Target, the NUMOD4 motif from Enterobacteriaceae: MKFLPVVGWEGIYQVNECGDVISLPRVILRRDGTKQRFNGGPLKQFLNTNGYCVVRLSDASNGRREIARVHRLVQKHFYRILMVSPR

Starting design, a 79-residue minibinder: QNNPRLLFFIIRTVIRAALGGSDAEAALRELRRRFRRASRRQLRDLLDDLRELEEMFERYRPNNVEFVRRVIRATRRAL

Structure prediction before any mutation:
Amino acid sequence: MKFLPVVGWEGIYQVNECGDVISLPRVILRRDGTKQRFNGGPLKQFLNTNGYCVVRLSDASNGRREIARVHRLVQKHFYRILMVSPR
Amino acid sequence: QNNPRLLFFIIRTVIRAALGGSDAEAALRELRRRFRRASRRQLRDLLDDLRELEEMFERYRPNNVEFVRRVIRATRRAL
């Protein structure tokens, strides 16, 4: 299954059509000039109180955080296909 | 009663069928069977997701939007 960037989280997370979510390996530069390395890997999925699978998304470079429903990430993965102009 | 992956499967099935990747009538029959096992919350959330999908099809694939509209109608009937 092909992984594509999570919409709005490009360079940080990817998702495939099966609902697998991964973080990408990356290095960020802290404000003090030191580097922090993230190894990447599959994200743990949780059940929220409504019974949906969710993942916790974060961007350490700016403190952005989101709890996202996996099925919605997969839906937005397909939006990239729709946005490609058909002939 | 509630499969946490139900909406994922439904949305993937709708998109594939709407784009001509599978038999649309068979897909709709399968979706109707799954609707009977979905909770009312799942069906309401599905309807919201399907309306967003409809907007994307109207904008980028208008020739294929009617199947999405058929699924929306079927979802409303199941509520």
């Amino acid at each position: 299954m092909k992984f594509l960037p999570v919409v709005g989280w490009e360079g940080i997370y990817q998702v495939n059509e099966c609902g697998d979510v991964i973080s990408l390996p990356r290095v960020i530069l802290r404000r003090d000039g030191t580097k922090q390395r993230f190894n990447g890997g599959p994200l743990k999925q949780f059940l929220n109180t409504n019974g949906y699978c969710v993942v916790r998304l974060s961007d350490a470079s700016n403190g952005r955080r989101e709890i996202a429903r996996v099925h919605r990430l997969v839906q937005k993965h397909f939006y990239r296909i729709l946005m490609v102009s058909p002939r | 009663q509630n499969n946490p992956r139900l909406l994922f499967f439904i949305i993937r099935t709708v998109i594939r069928a709407a784009l001509g990747g599978s038999d649309a009538e068979a897909a709709l029959r399968e979706l109707r069977r799954r609707f009977r096992r979905a909770s009312r919350r799942q069906l309401r959330d599905l309807l919201d997701d399907l309306r967003e999908l409809e907007e994307m099809f109207e904008r980028y694939r208008p020739n294929n939007v009617e199947f999405v509209r058929r699924v929306i109608r079927a979802t409303r009937r199941a509520l």

The site centered on a helical stretch of the target running from His71 to Met83. Beside it lay strands carrying Tyr52 and Arg69, and loops carrying Glu17, Cys18 and Gln45. The binder covered this surface with its first and third helices and the adjoining loops. None of these binders was made or assayed, and both the structures and the binding effects are predictions. Mutated residues below are always the binder's.

The first mutant was Arg41→Gln, in helix 3, where the arginine rested against the target's Asn50. Predicted binding was essentially unchanged, and the starting design remained the running best. The glutamine only grazed the target's Tyr52, so the Asn50 contact seemed dispensable.

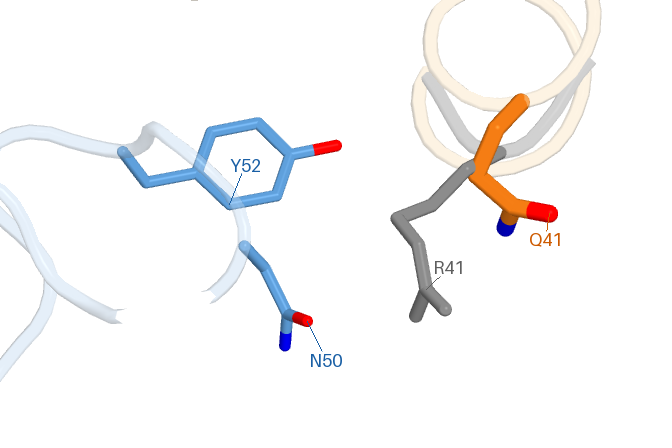
Arg41→Gln near Asn50 and Tyr52, with the old side chain gray, the new one orange and target residues blue. Throughout, dashed lines are the polar contacts of just the one model drawn; the text counts only contacts that most of the models share.

Arg5→Ala removed a side chain that hydrogen-bonded to the target's Gln45 from the loop before helix 1. Predicted binding became much weaker, and the mutation was dropped. No reliable bound structure emerged. A methyl group has neither arginine's reach nor its hydrogen-bond donors, so the loop may have lost an anchor.

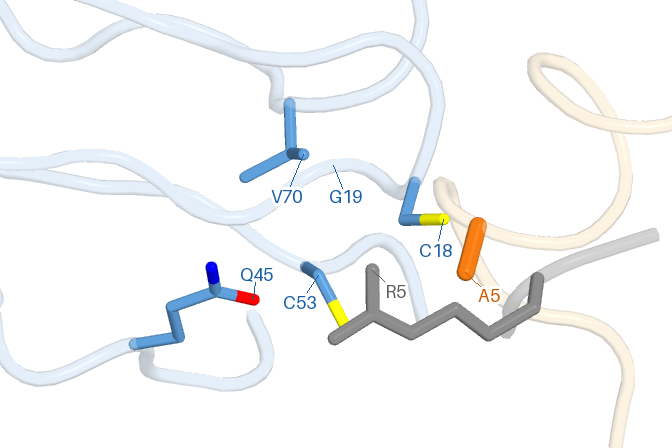
Arg5→Ala laid onto the earlier design's pose, near the target's Cys18, Gly19 and Gln45.

Next came Phe8→Ala/Phe9→Val/Gln42→Arg. In helix 1, Phe8 lay against the target's Glu17, Cys18, His71 and Val74, while Phe9 had no consistent partner. Gln42, in helix 3, brushed Tyr52. The modelled interface improved, making this the running best. Ala8 still touched His71 and Val74, Val9 stayed out of contact, and Arg42 packed on Tyr52 and hydrogen-bonded to the Gly51 backbone. The binder's Arg12 also settled against Glu17. Removing the ring at position 8 may have relieved crowding, but this mutant alone could not assign the credit.

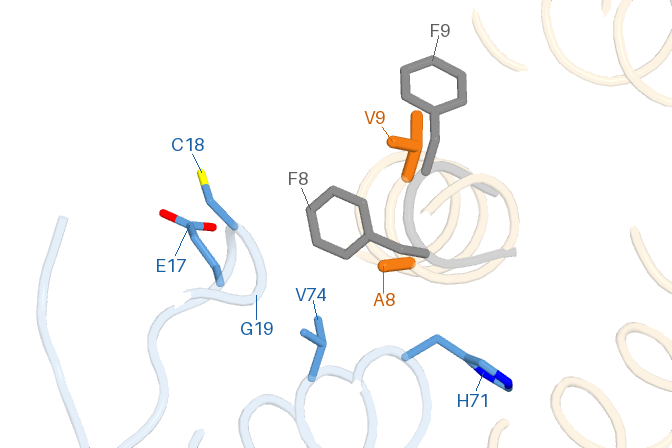
Phe8→Ala/Phe9→Val, with the target's Glu17, Cys18, His71 and Val74.

Ile15→Val trimmed a carbon from the helix 1 residue that sat on the target's Phe78. The modelled interaction got stronger, and the valine was carried forward. It touched the same ring, so the contacts did not explain the gain.

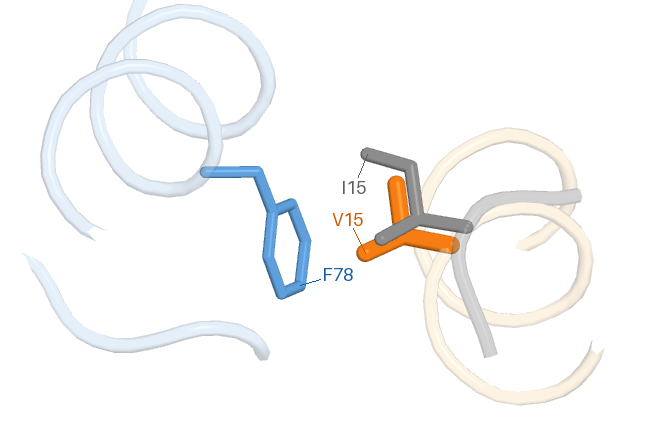
Ile15→Val beside the target's Phe78.

Arg42→Gln restored the original residue in place of the arginine that engaged the target's Gly51 and Tyr52. Predicted binding was stronger, and this became the running best. Gln42 still packed on Tyr52, though the backbone hydrogen bond was gone, and the binder's Asp45 regained a salt bridge with the target's Arg69. A neutral side chain may suit a spot near that positive charge. The result also suggested that the earlier triple mutant owed its gain to position 8 or 9.

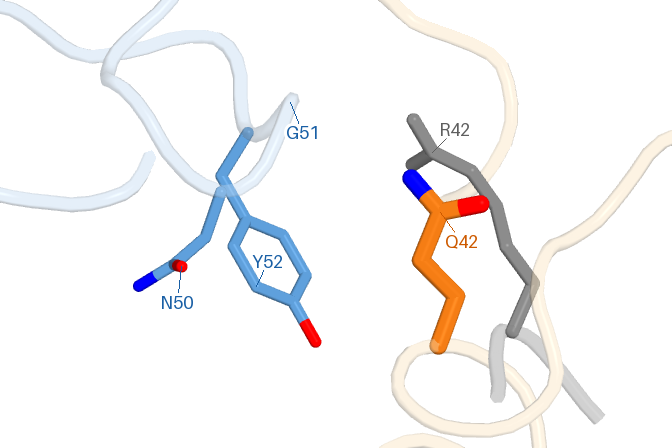
Arg42→Gln, with the target's Asn50, Gly51 and Tyr52.

In Leu53→Ile, the helix 3 leucine being replaced had only skimmed the target's Gln75, Tyr79 and Leu82. The modelled interaction held steady, so the leucine stayed. Isoleucine packed more closely on Gln75 and Tyr79, and the binder's Arg16 formed a salt bridge with Glu17, but these additions brought no net benefit.

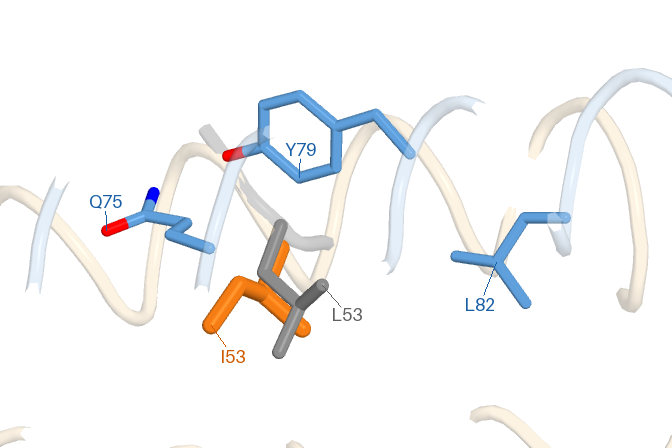
Leu53→Ile, with the target's Gln75, Tyr79 and Leu82.

Ala8→Leu enlarged the small side chain facing the target's His71 and Val74. Predicted binding was about the same, and alanine was retained. Leucine also reached Cys18, while the binder's Arg5 lost its hold on Cys18, Gly19 and Asp20. One set of contacts may simply have been traded for another.

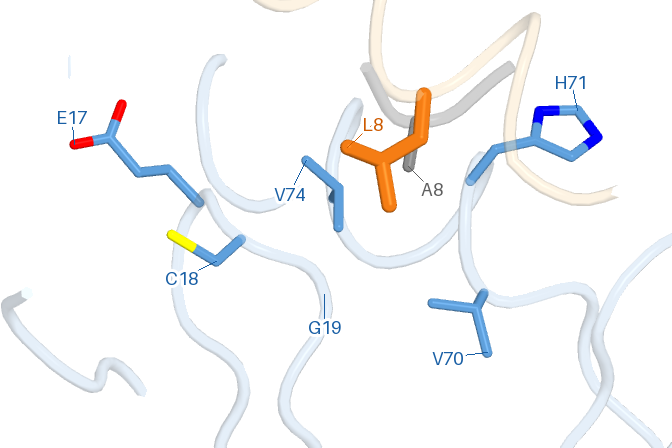
Ala8→Leu among the target's Cys18, Gly19, His71 and Val74.

Val15→Ile/Ala24→Ser/Leu53→Ile combined changes at the valine on the target's Phe78, a helix 2 alanine with no stable target contact, and the leucine loosely facing Gln75, Tyr79 and Leu82. The modelled interface neither improved nor deteriorated, and the running best stood. Ile15 touched Phe78, Ser24 found no partner, and Ile53 again packed on Gln75 and Tyr79. Valine's advantage at position 15 may therefore depend on its surroundings.

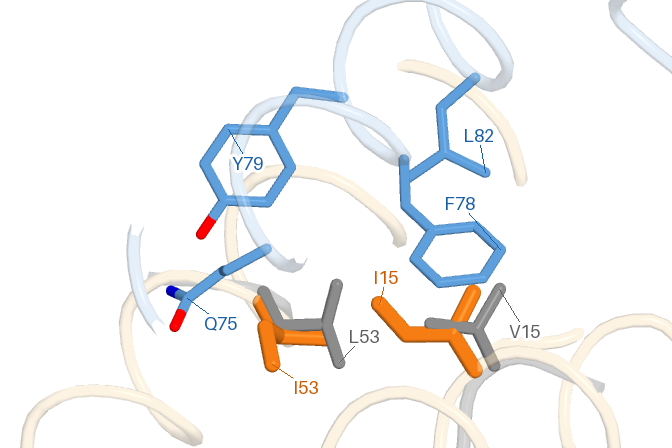
Leu53→Ile and Val15→Ile, with the target's Gln75, Phe78, Tyr79 and Leu82.

Arg41→Leu/Asp45→Glu/Phe57→Leu altered three helix 3 residues. Arg41 touched the target's Asn50, Asp45 bonded to Tyr52 and Arg69, and Phe57 lay on Leu82. Predicted binding was far weaker, and the set was discarded. The complex could not be modelled with confidence. Since position 41 had tolerated glutamine, the longer acid at 45 or the lost ring at 57 seemed likelier causes, though neither was isolated.

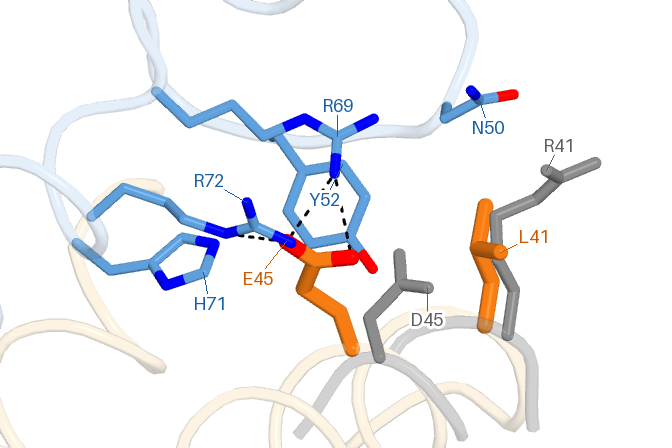
Asp45→Glu and Arg41→Leu, with the target's Asn50, Tyr52 and Arg69.

Arg5→Trp/Leu53→Met/Met56→Phe followed. By now Arg5 hydrogen-bonded to the target's Gln45 and Cys18 backbone, packed on Gly19 and formed a salt bridge with Asp20. Leu53 made its light contacts, and Met56, also in helix 3, lay on Tyr79 and Met83. The modelled interface deteriorated sharply, and none of the three was kept. Trp5 packed on Gly19, Gln45 and Val70 without any of arginine's polar bonds. Met53 contacted Tyr79, and Phe56 added Leu82 to its partners. Losing Arg5 was a plausible cause, given the alanine result, but the other mutations could have contributed.

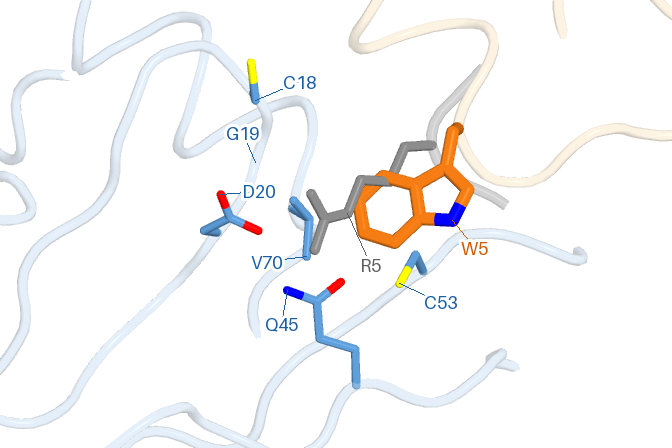
Arg5→Trp, with the target's Cys18, Gly19, Asp20, Gln45 and Val70.

Ala8→Phe put the original ring back where alanine met the target's His71 and Val74. The modelled interaction got much weaker, so alanine stayed. The ring reached Cys18, while the binder's Arg5 lost Gly19 and Asp20 and its Ile11 left Phe78. Leucine had also cost Arg5 those contacts without harm, so the likelier problem was a rigid ring too bulky for helix 1 to seat well.

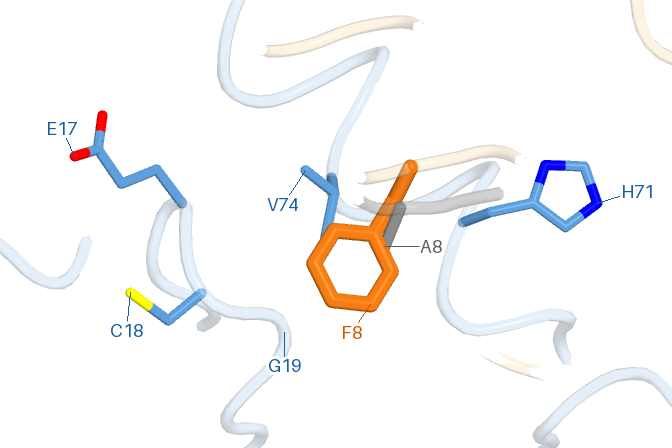
Ala8→Phe among the target's Glu17, Cys18, His71 and Val74.

Leu7→His changed the helix 1 residue packed against the target's Tyr52 and His71. Predicted binding weakened greatly, and the mutation was not adopted. Histidine touched the same partners, but the binder's Gln42 came off Tyr52 and its Asp45 lost the Arg69 salt bridge. A flat, polar ring probably fitted this spot less well than a hydrophobic leucine.

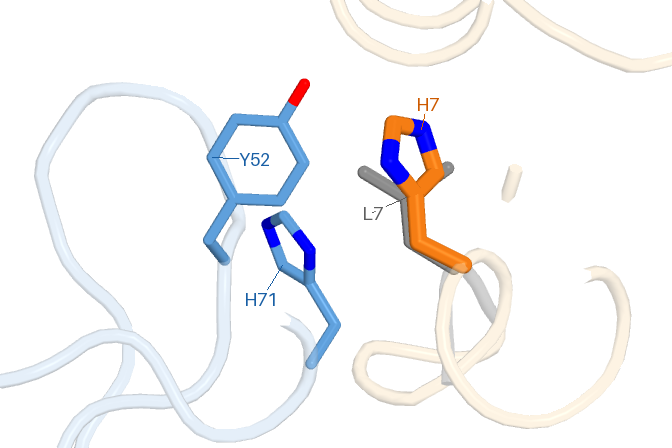
Leu7→His against the target's Tyr52 and His71.

Phe57→Tyr added a hydroxyl to the ring resting on the target's Leu82. The modelled interaction became far weaker, leaving the running best unchanged. The binder's placement was too uncertain to read contacts from. One possibility is that the hydroxyl had neither room nor a hydrogen-bond partner in these hydrophobic surroundings.

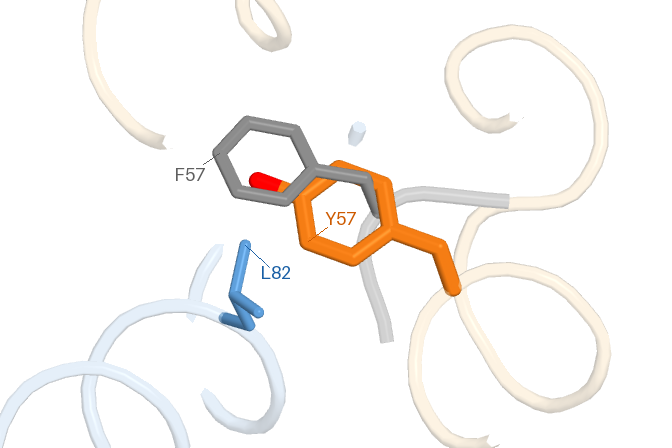
Phe57→Tyr next to the target's Leu82.

Glu52→Asn shortened and neutralized a helix 3 side chain that packed on the target's Tyr79 and hydrogen-bonded to it. The modelled interface deteriorated badly, and glutamate was retained. Asparagine made only glancing contact with Gln75 and Tyr79, which suggested that glutamate's reach, and perhaps its charge, was needed.

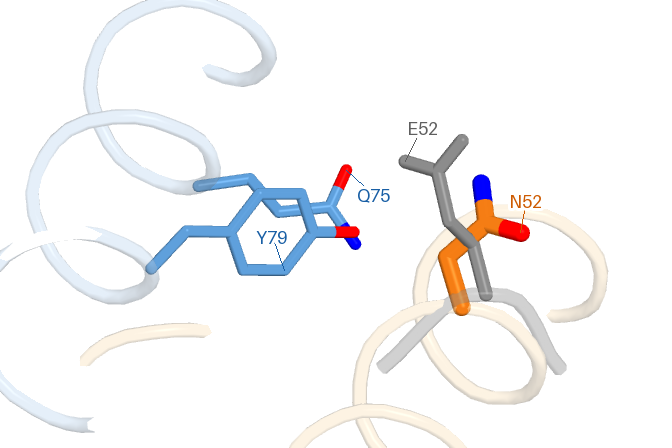
Glu52→Asn, with the target's Gln75 and Tyr79.

Arg12→Leu replaced a helix 1 arginine that formed a salt bridge with the target's Glu17 and also lay on Cys18 and Phe78. Predicted binding was much weaker, and the mutant was set aside. It gave no trustworthy pose. Leucine can supply hydrophobic packing but cannot pair with an acid, which may explain the loss.

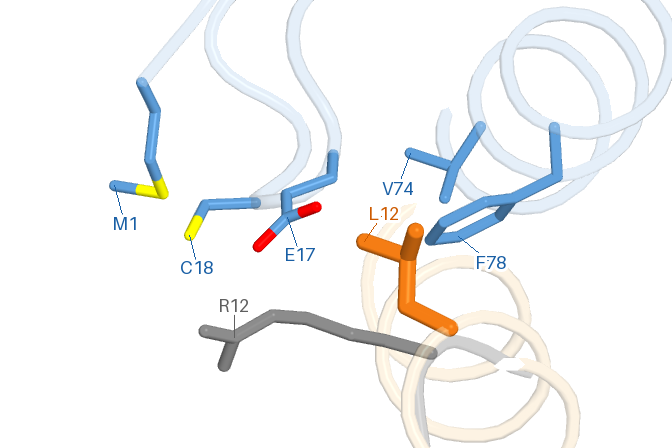
Arg12→Leu laid onto the earlier design's pose, near the target's Glu17, Cys18 and Phe78.

Ser22→Arg/Ala24→Ser/Asp49→Asn/Leu53→Ile involved two residues without stable target contacts, Ser22 in a loop and Ala24, along with the lightly engaged Leu53. Asp49, in helix 3, formed a salt bridge with the target's Arg72 and a backbone hydrogen bond with Gln75. The modelled interaction got stronger, and all four entered the running best. Asn49 hydrogen-bonded to both His71 and Arg72, and packed on Gln75 while keeping the backbone bond. Ile53 also touched Gln75, and the binder's Arg16 paired with Glu17. Arg22 and Ser24 remained out of contact. An amide can both donate and accept hydrogen bonds, making Asn49 an appealing explanation, but it was never tried alone.

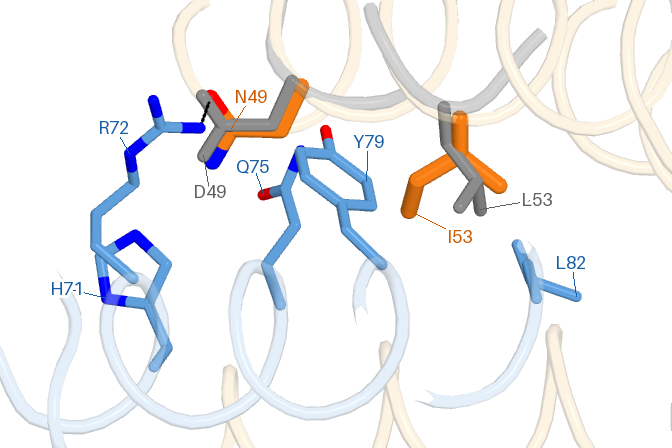
Asp49→Asn and Leu53→Ile, with the target's His71, Arg72, Gln75 and Tyr79.

Arg5→Gly/Met56→His/Tyr60→Glu/Arg61→Phe touched both ends of the interface. Arg5 held the target's Cys18 to Asp20 stretch and Gln45, Met56 lay on Tyr79 and Met83, and Tyr60 covered Leu82 and Met83. Arg61, in the loop after helix 3, hydrogen-bonded to the backbone of Ile81, Leu82, Ser85 and Pro86. Predicted binding fell steeply, and the set was rejected. No dependable complex was obtained. The mutations removed polar anchors and put polar groups on a hydrophobic patch, so no single cause could be picked out.

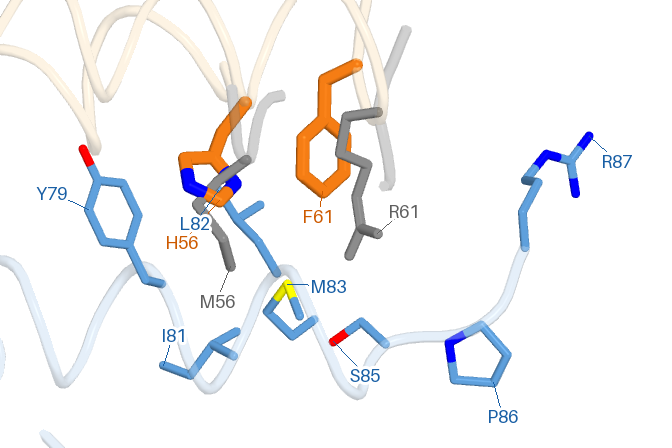
Arg61→Phe and Met56→His, with the target's Tyr79, Ile81, Leu82, Met83, Ser85 and Pro86.

Ile53→Leu reverted the residue packed on the target's Gln75. The modelled interface was about as good as before, and isoleucine stayed. Leucine again only skimmed Gln75, Tyr79 and Leu82, indicating that the four-mutation gain had not depended on position 53.

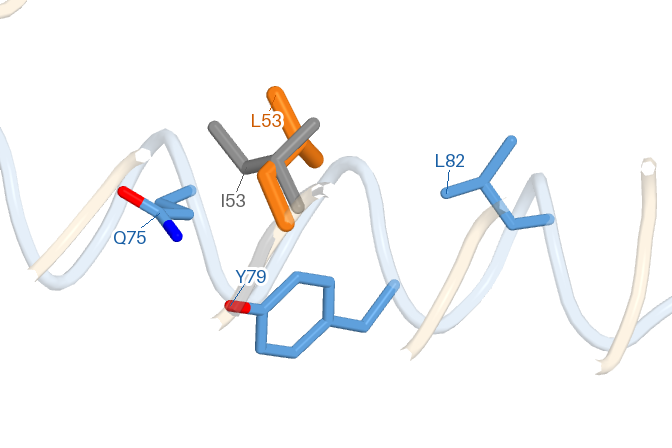
Ile53→Leu, with the target's Gln75, Tyr79 and Leu82.

In Leu19→Ala/Arg41→His/Arg61→Gln, the helix 1 leucine had packed on the target's Leu82, Arg41 had grazed Asn50 and Tyr52, and Arg61 had gripped the backbone from Ile81 to Pro86. The modelled interaction got far weaker, and the mutations were not kept. Ala19 and His41 made no lasting contact, Gln61 reached only Met83, and the binder's Arg12 lost its Glu17 salt bridge. A weakened hold around Leu82 was the likely reason, though positions 19 and 61 could not be separated.

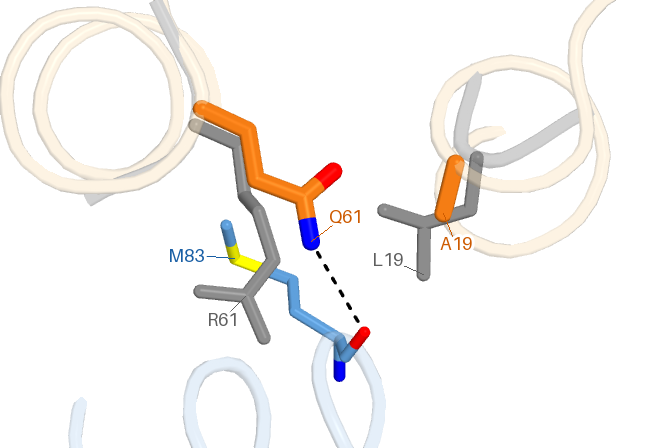
Arg61→Gln and Leu19→Ala, with the old binder laid onto the new pose and the target's Met83 drawn.

The best design overall carried Phe8→Ala/Phe9→Val/Ile15→Val/Ser22→Arg/Ala24→Ser/Asp49→Asn/Leu53→Ile. Its interface was modelled confidently, and its predicted binding was much stronger than that of the starting design.

Final design: QNNPRLLAVIIRTVVRAALGGRDSEAALRELRRRFRRASRRQLRDLLDNLREIEEMFERYRPNNVEFVRRVIRATRRAL

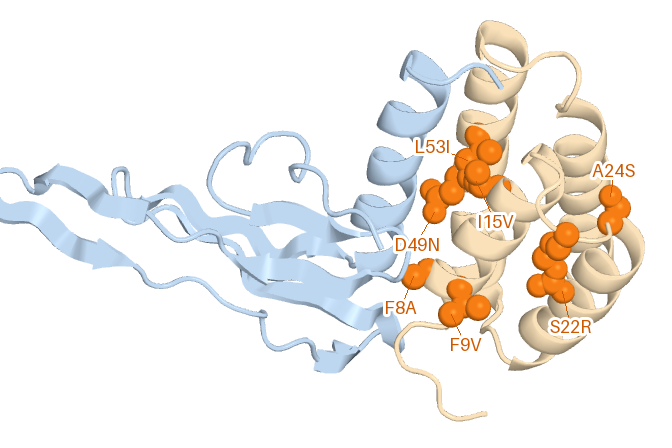
The final complex, with the target pale blue, the binder pale orange and side chains that differ from the start as orange spheres.

For this target, the predictions favor a hydrophobic center held by long, charged side chains. Single mutations supported binder Arg5 near the target's Gln45 and Asp20, Arg12 at Glu17, Glu52 at Tyr79, Leu7 against Tyr52 and His71, and Phe57 on Leu82. Position 8 preferred alanine or leucine, position 15 leaned toward valine, and position 42 did better with glutamine than arginine. Evidence from combined mutations, which is less certain, favored Asn49 at His71 and Arg72, Asp45 at Tyr52 and Arg69, Arg61 along the target backbone, and hydrophobic cover from Leu19, Met56 and Tyr60 around Leu82 and Met83. Position 41 accepted glutamine, and position 53 took leucine or isoleucine. The predictions argue against phenylalanine at 8, added polarity at 7 or 57, and shorter, uncharged residues at 5, 12 or 52.